Side-chain changes in a minibinder against a bacterial MaoC-like domain-containing protein

Target sequence: MKTPSFDSLKVGEEIPALITPPVTRHTLALYCGASGDHNPIHVDIDFAKSSGLDDVIAHGMLSTGYLARMITNWVPQSTLRSWKNRFTAMTHIGDIVTCTGKITEKFEEGGEKLVRLELQTNTPQAQTIIAEAVVALE

Starting binder sequence: GKKEFEVKLPKGFLKNKDDETPFPFSSKEEAEERLKEHEKEFSKKQRKKLKEAIERMAKEGIFDDPKYQDIALAVLFAVLSGYHF

Backbone model:
Amino acid sequence: MKTPSFDSLKVGEEIPALITPPVTRHTLALYCGASGDHNPIHVDIDFAKSSGLDDVIAHGMLSTGYLARMITNWVPQSTLRSWKNRFTAMTHIGDIVTCTGKITEKFEEGGEKLVRLELQTNTPQAQTIIAEAVVALE
Amino acid sequence: GKKEFEVKLPKGFLKNKDDETPFPFSSKEEAEERLKEHEKEFSKKQRKKLKEAIERMAKEGIFDDPKYQDIALAVLFAVLSGYHF
Repeated sequence: MKTPSFDSLKVGEEIPALITPPVTRHTLALYCGASGDHNPIHVDIDFAKSSGLDDVIAHGMLSTGYLARMITNWVPQSTLRSWKNRFTAMTHIGDIVTCTGKITEKFEEGGEKLVRLELQTNTPQAQTIIAEAVVALE
Repeated sequence: GKKEFEVKLPKGFLKNKDDETPFPFSSKEEAEERLKEHEKEFSKKQRKKLKEAIERMAKEGIFDDPKYQDIALAVLFAVLSGYHF
């Protein structure tokens, strides 16, 4: 899969989607250790239930990682220049996360050819992230 | 509270030595080298947090398997944005 050229891309074009495996407790445990985010809402079922939830929930940032992987599957990770991210709903344990993205703008800045994308993650229950990325292509 | 963040990424910071495609760093050493190369592009506080995150990721084995790229990317965004839980 070759990196697309700037000129080959069109506004409105969708990039290849990413569909994740179900979120597992093991993945959440790894993220806790790697990030240093040890909020018990992500690992302790008794704590989650005492807080009014049915089970532990995923870190919102985990889905940002999935969404970023959709970009790095499409273009080299070194092309990424900026990221804006809004968390819009919780991702629950066992959810499959669907990542999608669409090109919204092509422009030039600082000697670089830039592509802006609108990105989102969805679970069966809700849209969980709305994001914007900018990548630099040739 | 606020449920959003924005980050800027230094040109070349995410490039790895093994392949330009599969994930941000192939080893703890590569991550440390990239941080050193770009240290002036980060605040003193960001550099400290990035170094701590690289250590935690190495300890958890995140750099040992490409399947953990998502976790590595998520950790980097959390550190760079200050949006950390």

The site on the target comprises a strand running from Arg81 to Phe87, a helical surface including Tyr31, Ala34, Met61, Gly65 and Arg69, and the region around Gln77. The 85-residue binder pairs its first strand with the target strand, lays its third helix on the helical surface and reaches Gln77 with loops. All structures and binding outcomes here are computational predictions, and none has been measured. Each candidate carries changes to the binder and is compared with the working design, the best up to that point.

Candidate 1 changes phenylalanine 5 to leucine and alanine 74 to leucine. Phe5, in the strand, touches target Met61, Trp83, Asn85 and Phe87, while Ala74, in the third helix, meets target Tyr31 and Met61. Predicted binding is much weaker, and the starting design stays. Leu5 loses target Trp83, and Leu74 extends to target Leu62, Thr64 and Gly65. Crowding beneath the helix may contribute.

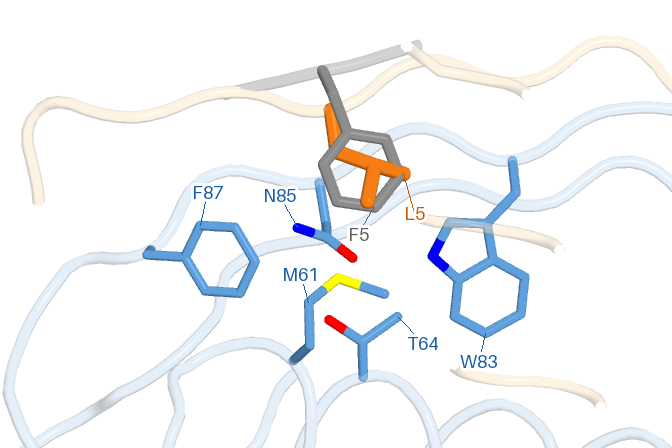
Phenylalanine 5 to leucine near target Met61, Trp83 and Phe87, with the old side chain gray, the new one orange and target residues blue. Here and below, any dashes link polar atoms that lie close in one sampled model; the text counts only contacts that most of the models share.

Candidate 2 changes leucine 9 to valine and proline 22 to phenylalanine. Leu9 lies against target Leu80 and Arg81, and the loop residue Pro22 grazes target Gln77. Predicted binding is essentially unchanged, so neither change is kept. Contacts remain the same, including the backbone hydrogen bond from position 9 to target Arg81, which needs no particular side chain.

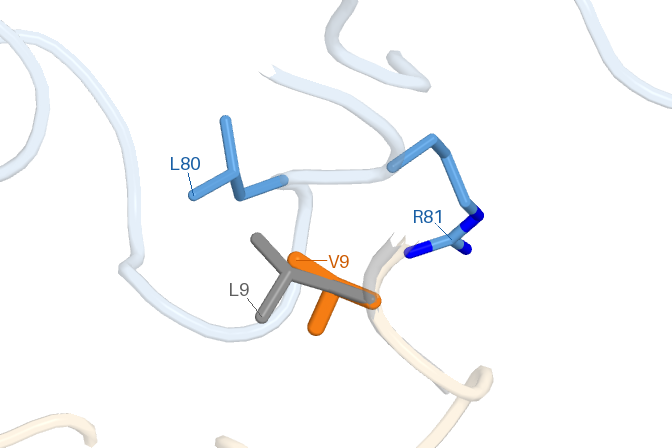
Leucine 9 to valine, with target Leu80 and Arg81.

Candidate 3 changes phenylalanine 5 to arginine and phenylalanine 77 to leucine. Phe5 lies between target Met61 and the target strand; Phe77, in the third helix, contacts target Thr64, Ala68 and Trp83. The calculation shows no preference, and the working design stands. Arg5 only skims the target strand, and Leu77 loses target Ala68. Neither ring seems essential, despite its many contacts.

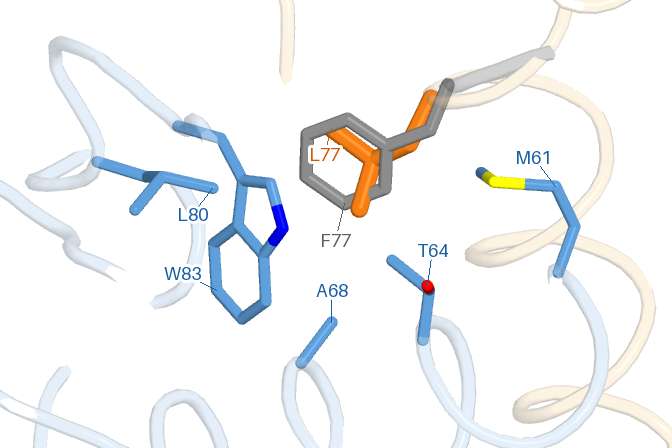
Phenylalanine 77 to leucine, with target Thr64, Ala68 and Trp83.

Candidate 4 changes arginine 56 to tyrosine and again phenylalanine 77 to leucine. Arg56, in the second helix, hydrogen-bonds to the backbone of target Ala34 and Ser35, and Phe77 spans target Thr64, Ala68 and Trp83. The candidate is level by the score and is set aside. Tyr56 trades those bonds for packing against target Leu30, Gly33 and Ala34, while Leu77 retains only target Trp83. The arginine's bonds appear replaceable.

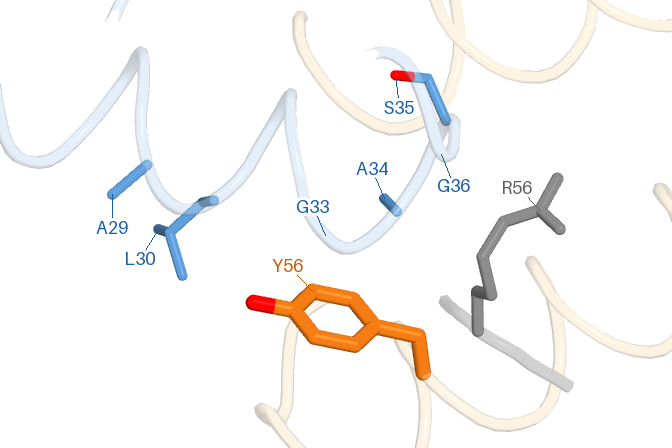
Arginine 56 to tyrosine, with target Leu30, Gly33, Ala34 and Ser35.

Candidate 5 changes glutamine 69 to isoleucine and phenylalanine 85 to leucine. Gln69 hydrogen-bonds to target Arg69, and the terminal Phe85 touches target Asp37. The modelled interaction is about as strong as before, and neither change is adopted. Ile69 keeps contact without the bond, and Leu85 shifts to target Phe87, suggesting that both positions are permissive.

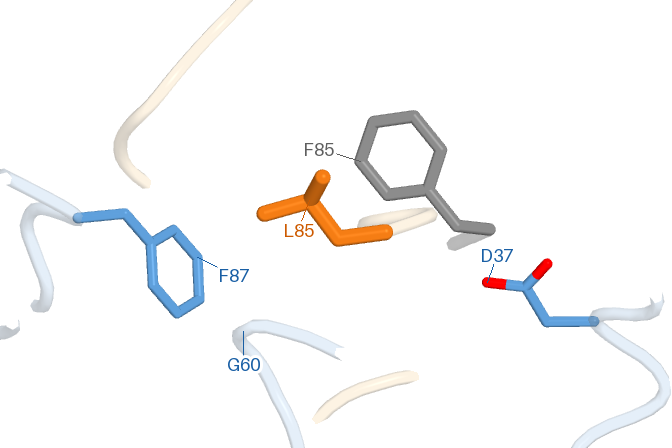
Phenylalanine 85 to leucine, with target Asp37, Gly60 and Phe87.

Candidate 6 changes lysine 15 to serine and phenylalanine 77 to methionine. The loop residue Lys15 rests on target Ser78, and Phe77 on target Thr64, Ala68 and Trp83. Predicted binding holds steady, leaving the working design in place. Ser15 makes only glancing contact, and Met77 keeps target Trp83 alone. A flexible nonpolar chain can apparently substitute for the ring.

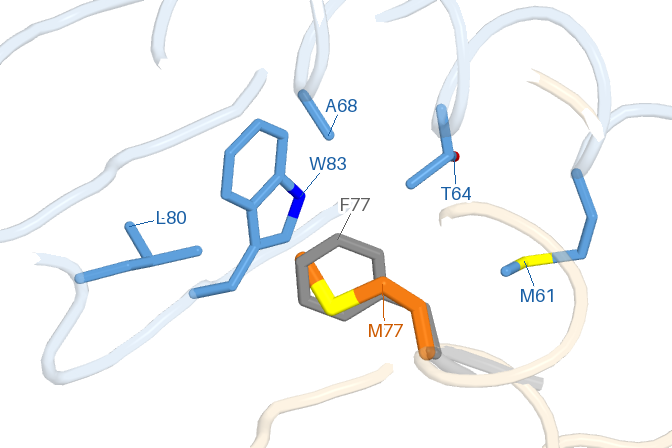
Phenylalanine 77 to methionine, with target Thr64, Ala68 and Trp83.

Candidate 7 changes valine 7 to isoleucine and lysine 15 to serine. Val7 meets target Trp83 through both side chain and backbone, and Lys15 touches target Ser78. The calculation rates the candidate about equal, and it is not retained. Ser15 again largely withdraws. Ile7 preserves valine's contacts, as expected of another beta-branched residue suited to a strand.

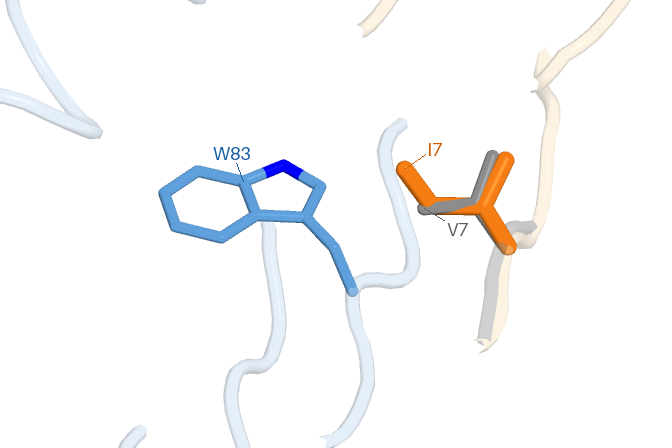
Valine 7 to isoleucine, with target Trp83.

Candidate 8 changes phenylalanine 5 to tyrosine and alanine 74 to isoleucine. Both original residues touch target Met61, with Phe5 also reaching the target strand and Ala74 target Tyr31. The calculation strongly disfavors the pair, which is dropped. Tyr5 loses target Met61 and Trp83, while Ile74 adds target Leu62 and Gly65. Since even arginine is tolerated at position 5 in candidate 3, bulk at 74 is the likelier cause.

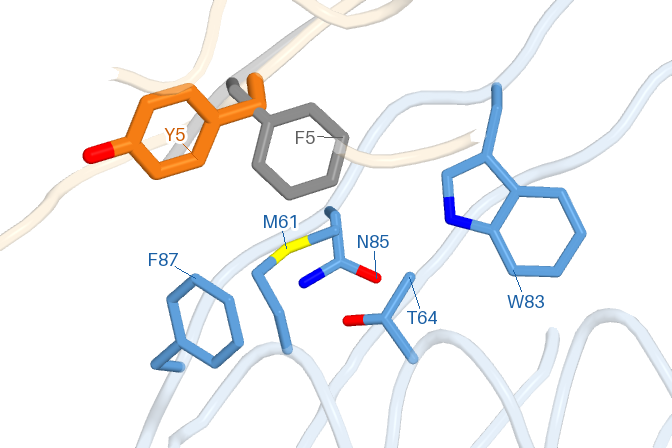
Phenylalanine 5 to tyrosine, with target Met61, Trp83 and Phe87.

Candidate 9 changes lysine 8 to tyrosine and leucine 14 to isoleucine. Lys8, in the strand, touches target Ser82, and Leu14 contacts target Gln77 and bonds to it through the backbone. Predicted binding is little altered, and the working design stays. Both replacements keep their partners, but Ile14 lacks the hydrogen bond, which therefore seems dispensable.

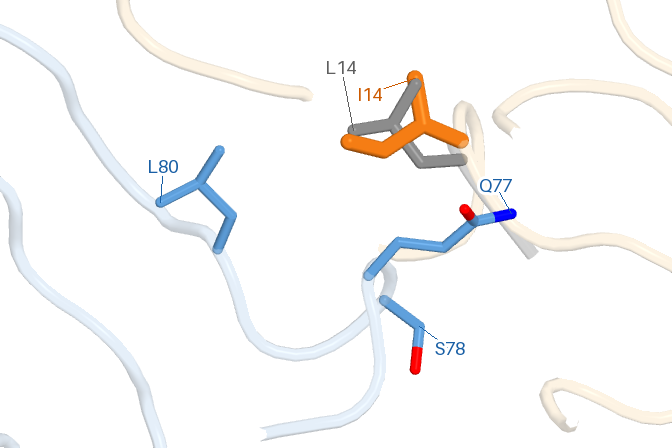
Leucine 14 to isoleucine, with target Gln77, Ser78 and Leu80.

Candidate 10 changes threonine 21 to asparagine and valine 75 to phenylalanine. Thr21 brushes target Gln77 from a loop, and Val75, in the third helix, sits against target Tyr31, Ala34 and Ser35. The candidate is inferior by the score and is discarded. Asn21 has no lasting contact, Phe75 retains only target Ser35, and binder Pro24 and Arg56 lose hydrogen bonds to the target. The ring may be too large for valine's space.

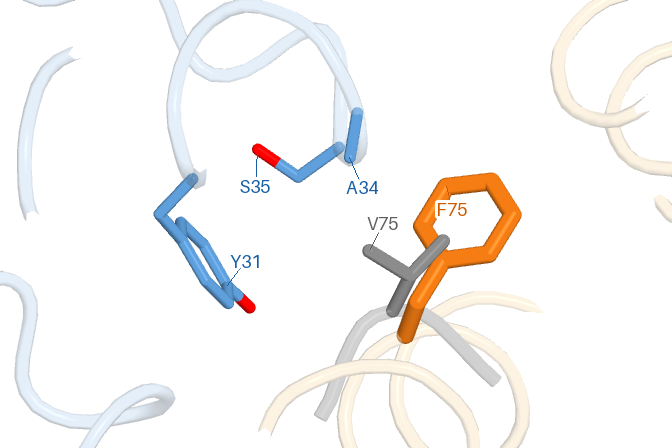
Valine 75 to phenylalanine, with target Tyr31, Ala34 and Ser35.

Candidate 11 changes phenylalanine 77 to histidine and alanine 78 to tryptophan. Phe77 contacts target Thr64, Ala68 and Trp83, and Ala78 target Met61. The modelled interaction gets weaker, so both changes are dropped. His77 loses target Ala68, and Trp78 finds no new partner. Either polarity at 77 or bulk at 78 could be responsible.

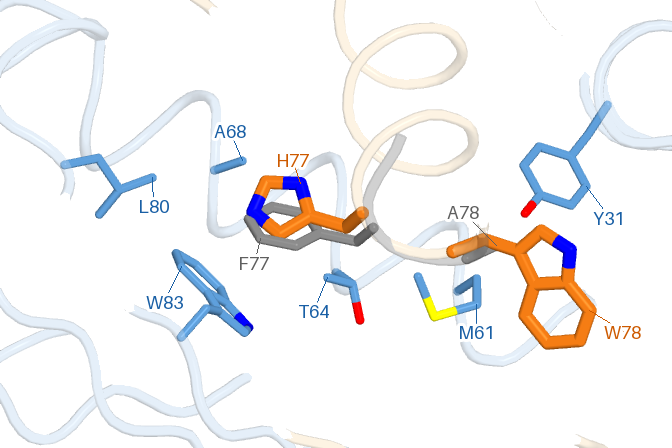
Phenylalanine 77 to histidine and alanine 78 to tryptophan, with target Met61, Thr64, Ala68 and Trp83.

Candidate 12 changes phenylalanine 23 to histidine and leucine 73 to tyrosine. The loop backbone at Phe23 hydrogen-bonds to target Gln77, and Leu73, in the third helix, touches target Ala68. Predicted binding is improved, and this becomes the working design. His23 loses the bond, but Tyr73 keeps target Ala68, reaches target Thr72 and hydrogen-bonds to target Gln77. A ring with a polar tip plausibly suits this mixed surface, although the changes are not tested separately.

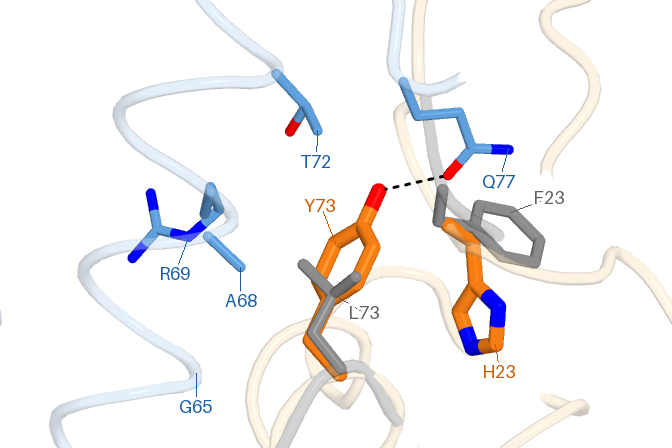
Leucine 73 to tyrosine and phenylalanine 23 to histidine, with target Ala68, Thr72 and Gln77.

Candidate 13 changes valine 75 to phenylalanine and alanine 78 to glycine. Val75 contacts target Tyr31, Ala34 and Ser35, and Ala78 target Met61. Predicted binding is sharply reduced, and candidate 12 remains the working design. Phe75 again loses target Tyr31, and Gly78 scarcely reaches target Met61. Glycine, which tends to destabilize helices, may compound a poor fit at 75.

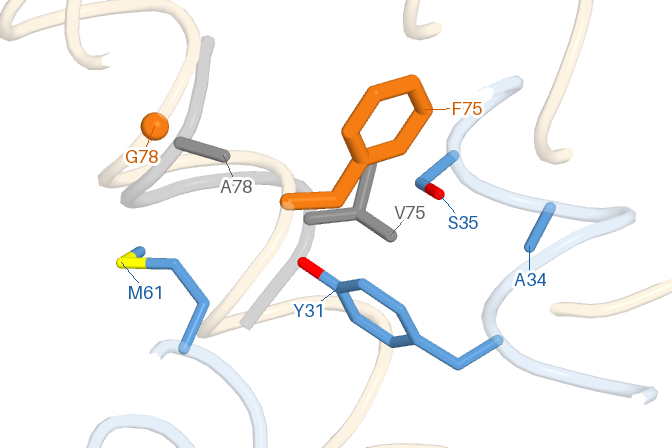
Valine 75 to phenylalanine and alanine 78 to glycine, with target Tyr31, Ala34, Ser35 and Met61.

Candidate 14 changes glutamate 4 to leucine and phenylalanine 77 to isoleucine. Glu4, in the strand, lies against target Arg86, and Phe77 now touches target Thr64, Leu80 and Trp83. The calculation disfavors the candidate, and it is set aside. Leu4 still meets target Arg86, while Ile77 exchanges target Leu80 for Met61. Removing a negative charge beside the arginine may be costly, as may beta-branching within the helix.

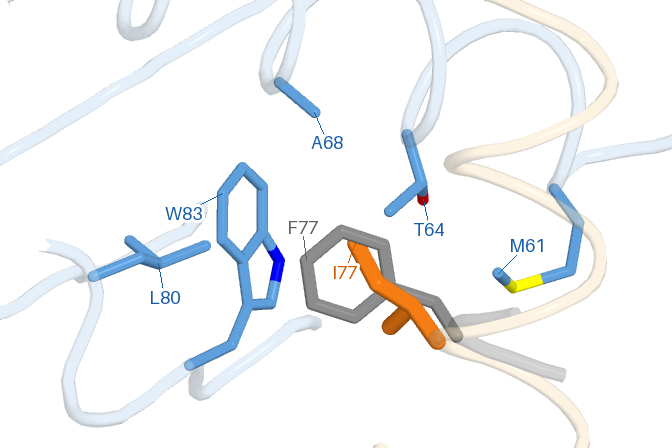
Phenylalanine 77 to isoleucine, with target Met61, Thr64, Leu80 and Trp83.

Candidate 15 changes isoleucine 71 to tryptophan and alanine 74 to glutamine. Ile71, in the third helix, touches target Thr27, Leu30 and Tyr31, and Ala74 target Tyr31 and Met61. The candidate is far inferior by the score and is discarded. Both replacements gain contacts, and Gln74 hydrogen-bonds to target Tyr31 and the Leu62 backbone. However, binder Gln69, Asp70 and Val75 each lose packing, suggesting that the added bulk unseats the helix.

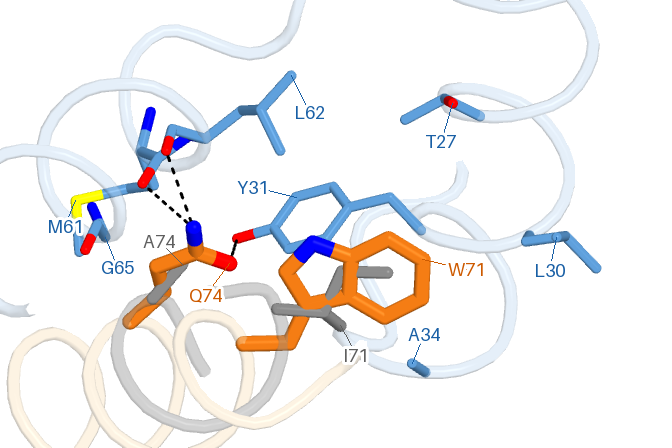
Isoleucine 71 to tryptophan and alanine 74 to glutamine, with target Leu30, Tyr31, Met61 and Leu62.

Candidate 16 changes lysine 15 to arginine and phenylalanine 77 to tyrosine. The backbone of Lys15 now bonds to target Gln77, and Phe77 contacts target Thr64, Leu80 and Trp83. Predicted binding is weaker, so the working design stands. Arg15 gives up the bond and touches target Ser78, while Tyr77 exchanges target Leu80 for Ala68. A polar group may fit poorly in this largely nonpolar patch, consistent with the histidine variant.

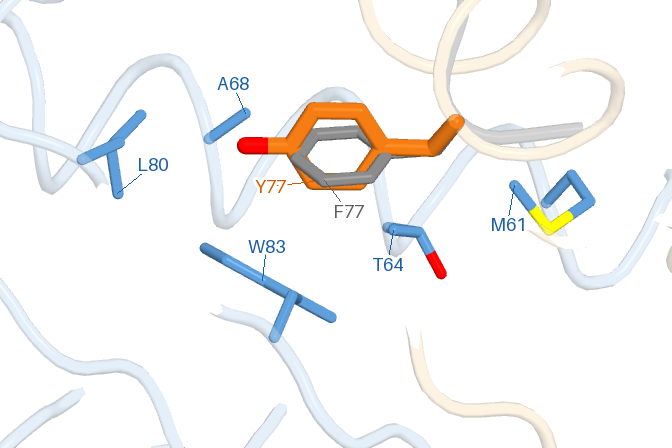
Phenylalanine 77 to tyrosine, with target Thr64, Ala68, Leu80 and Trp83.

Candidate 17 changes proline 22 to alanine and alanine 78 to serine. Pro22 lightly touches target Thr72 and Asn73, and Ala78 meets target Met61. The calculation finds little difference, and neither change is kept. Ala22 settles against target Thr72, Ser78 keeps target Met61, and binder Phe85 gains backbone bonds to target Gly60 and Met61. Serine is probably close enough to alanine in size to fit.

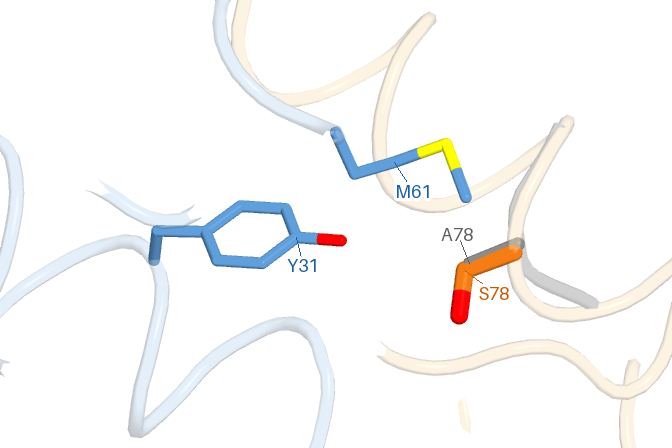
Alanine 78 to serine, with target Tyr31 and Met61.

Candidate 18 changes histidine 23 to lysine and valine 79 to alanine. His23 only grazes target Gln77, and Val79, in the third helix, has no persistent target contact. The modelled interaction gets stronger, and this becomes the working design. Lys23 lies along target Gln77 and hydrogen-bonds to the backbone of target Thr72, while binder Arg56 loses its hydrogen bonds to the target. Lysine's reach may explain the gain, but Ala79, still out of contact, could help indirectly through the helix.

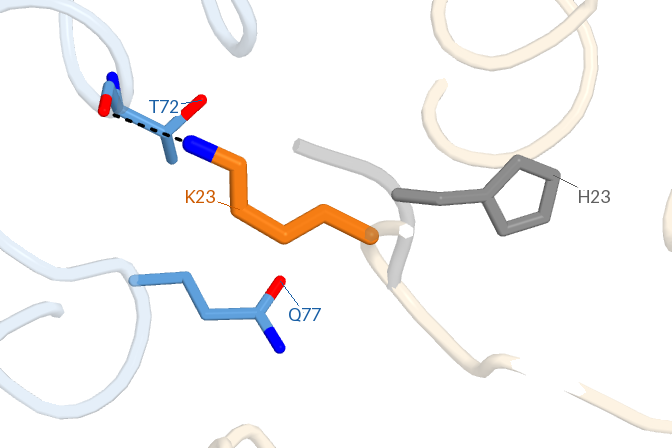
Histidine 23 to lysine, with target Thr72 and Gln77.

Candidate 18 is the best design overall, carrying Lys23, Tyr73 and Ala79. Its interface is predicted with confidence, and its predicted binding is much stronger than that of the starting design.

Final binder sequence: GKKEFEVKLPKGFLKNKDDETPKPFSSKEEAEERLKEHEKEFSKKQRKKLKEAIERMAKEGIFDDPKYQDIAYAVLFAALSGYHF

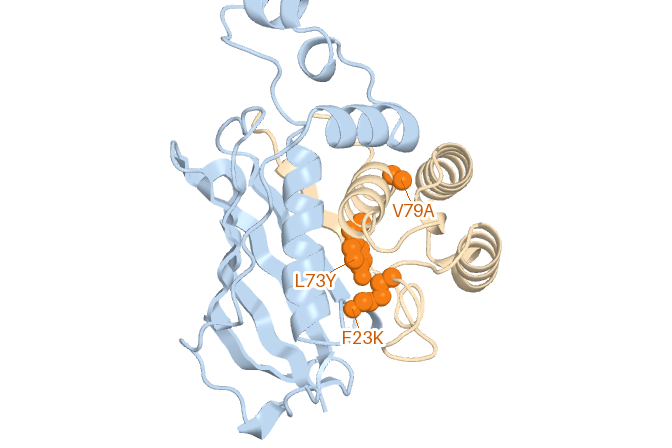
The final complex, with the target pale blue, the binder pale orange and side chains that differ from the start as orange spheres.

For this target, the predictions favor a paired strand beside a closely seated helix, although every candidate alters two positions and single-residue preferences remain inferences. Binder residues 3, 5, 7 and 9 bond to the target strand through the backbone, with some freedom in the side chains tested. Glu4 beside target Arg86 is worth keeping, and Asp70 provides a salt bridge to target Arg69. Against target Tyr31, Ala34 and Met61, the helix does best with Ile71, alanine at 74, a compact valine at 75 and alanine or serine at 78. Position 77, facing target Trp83, accepts phenylalanine, leucine or methionine. Toward target Thr72 and Gln77, the calculation favors long side chains with hydrogen-bonding tips, namely Tyr73 and Lys23, the latter accompanied by Ala79.

The predictions argue against enlarging position 74, even when this adds contacts, and against phenylalanine at 75. With less certainty, they also argue against tryptophan at 71, glycine or tryptophan at 78, and histidine, tyrosine or isoleucine at 77.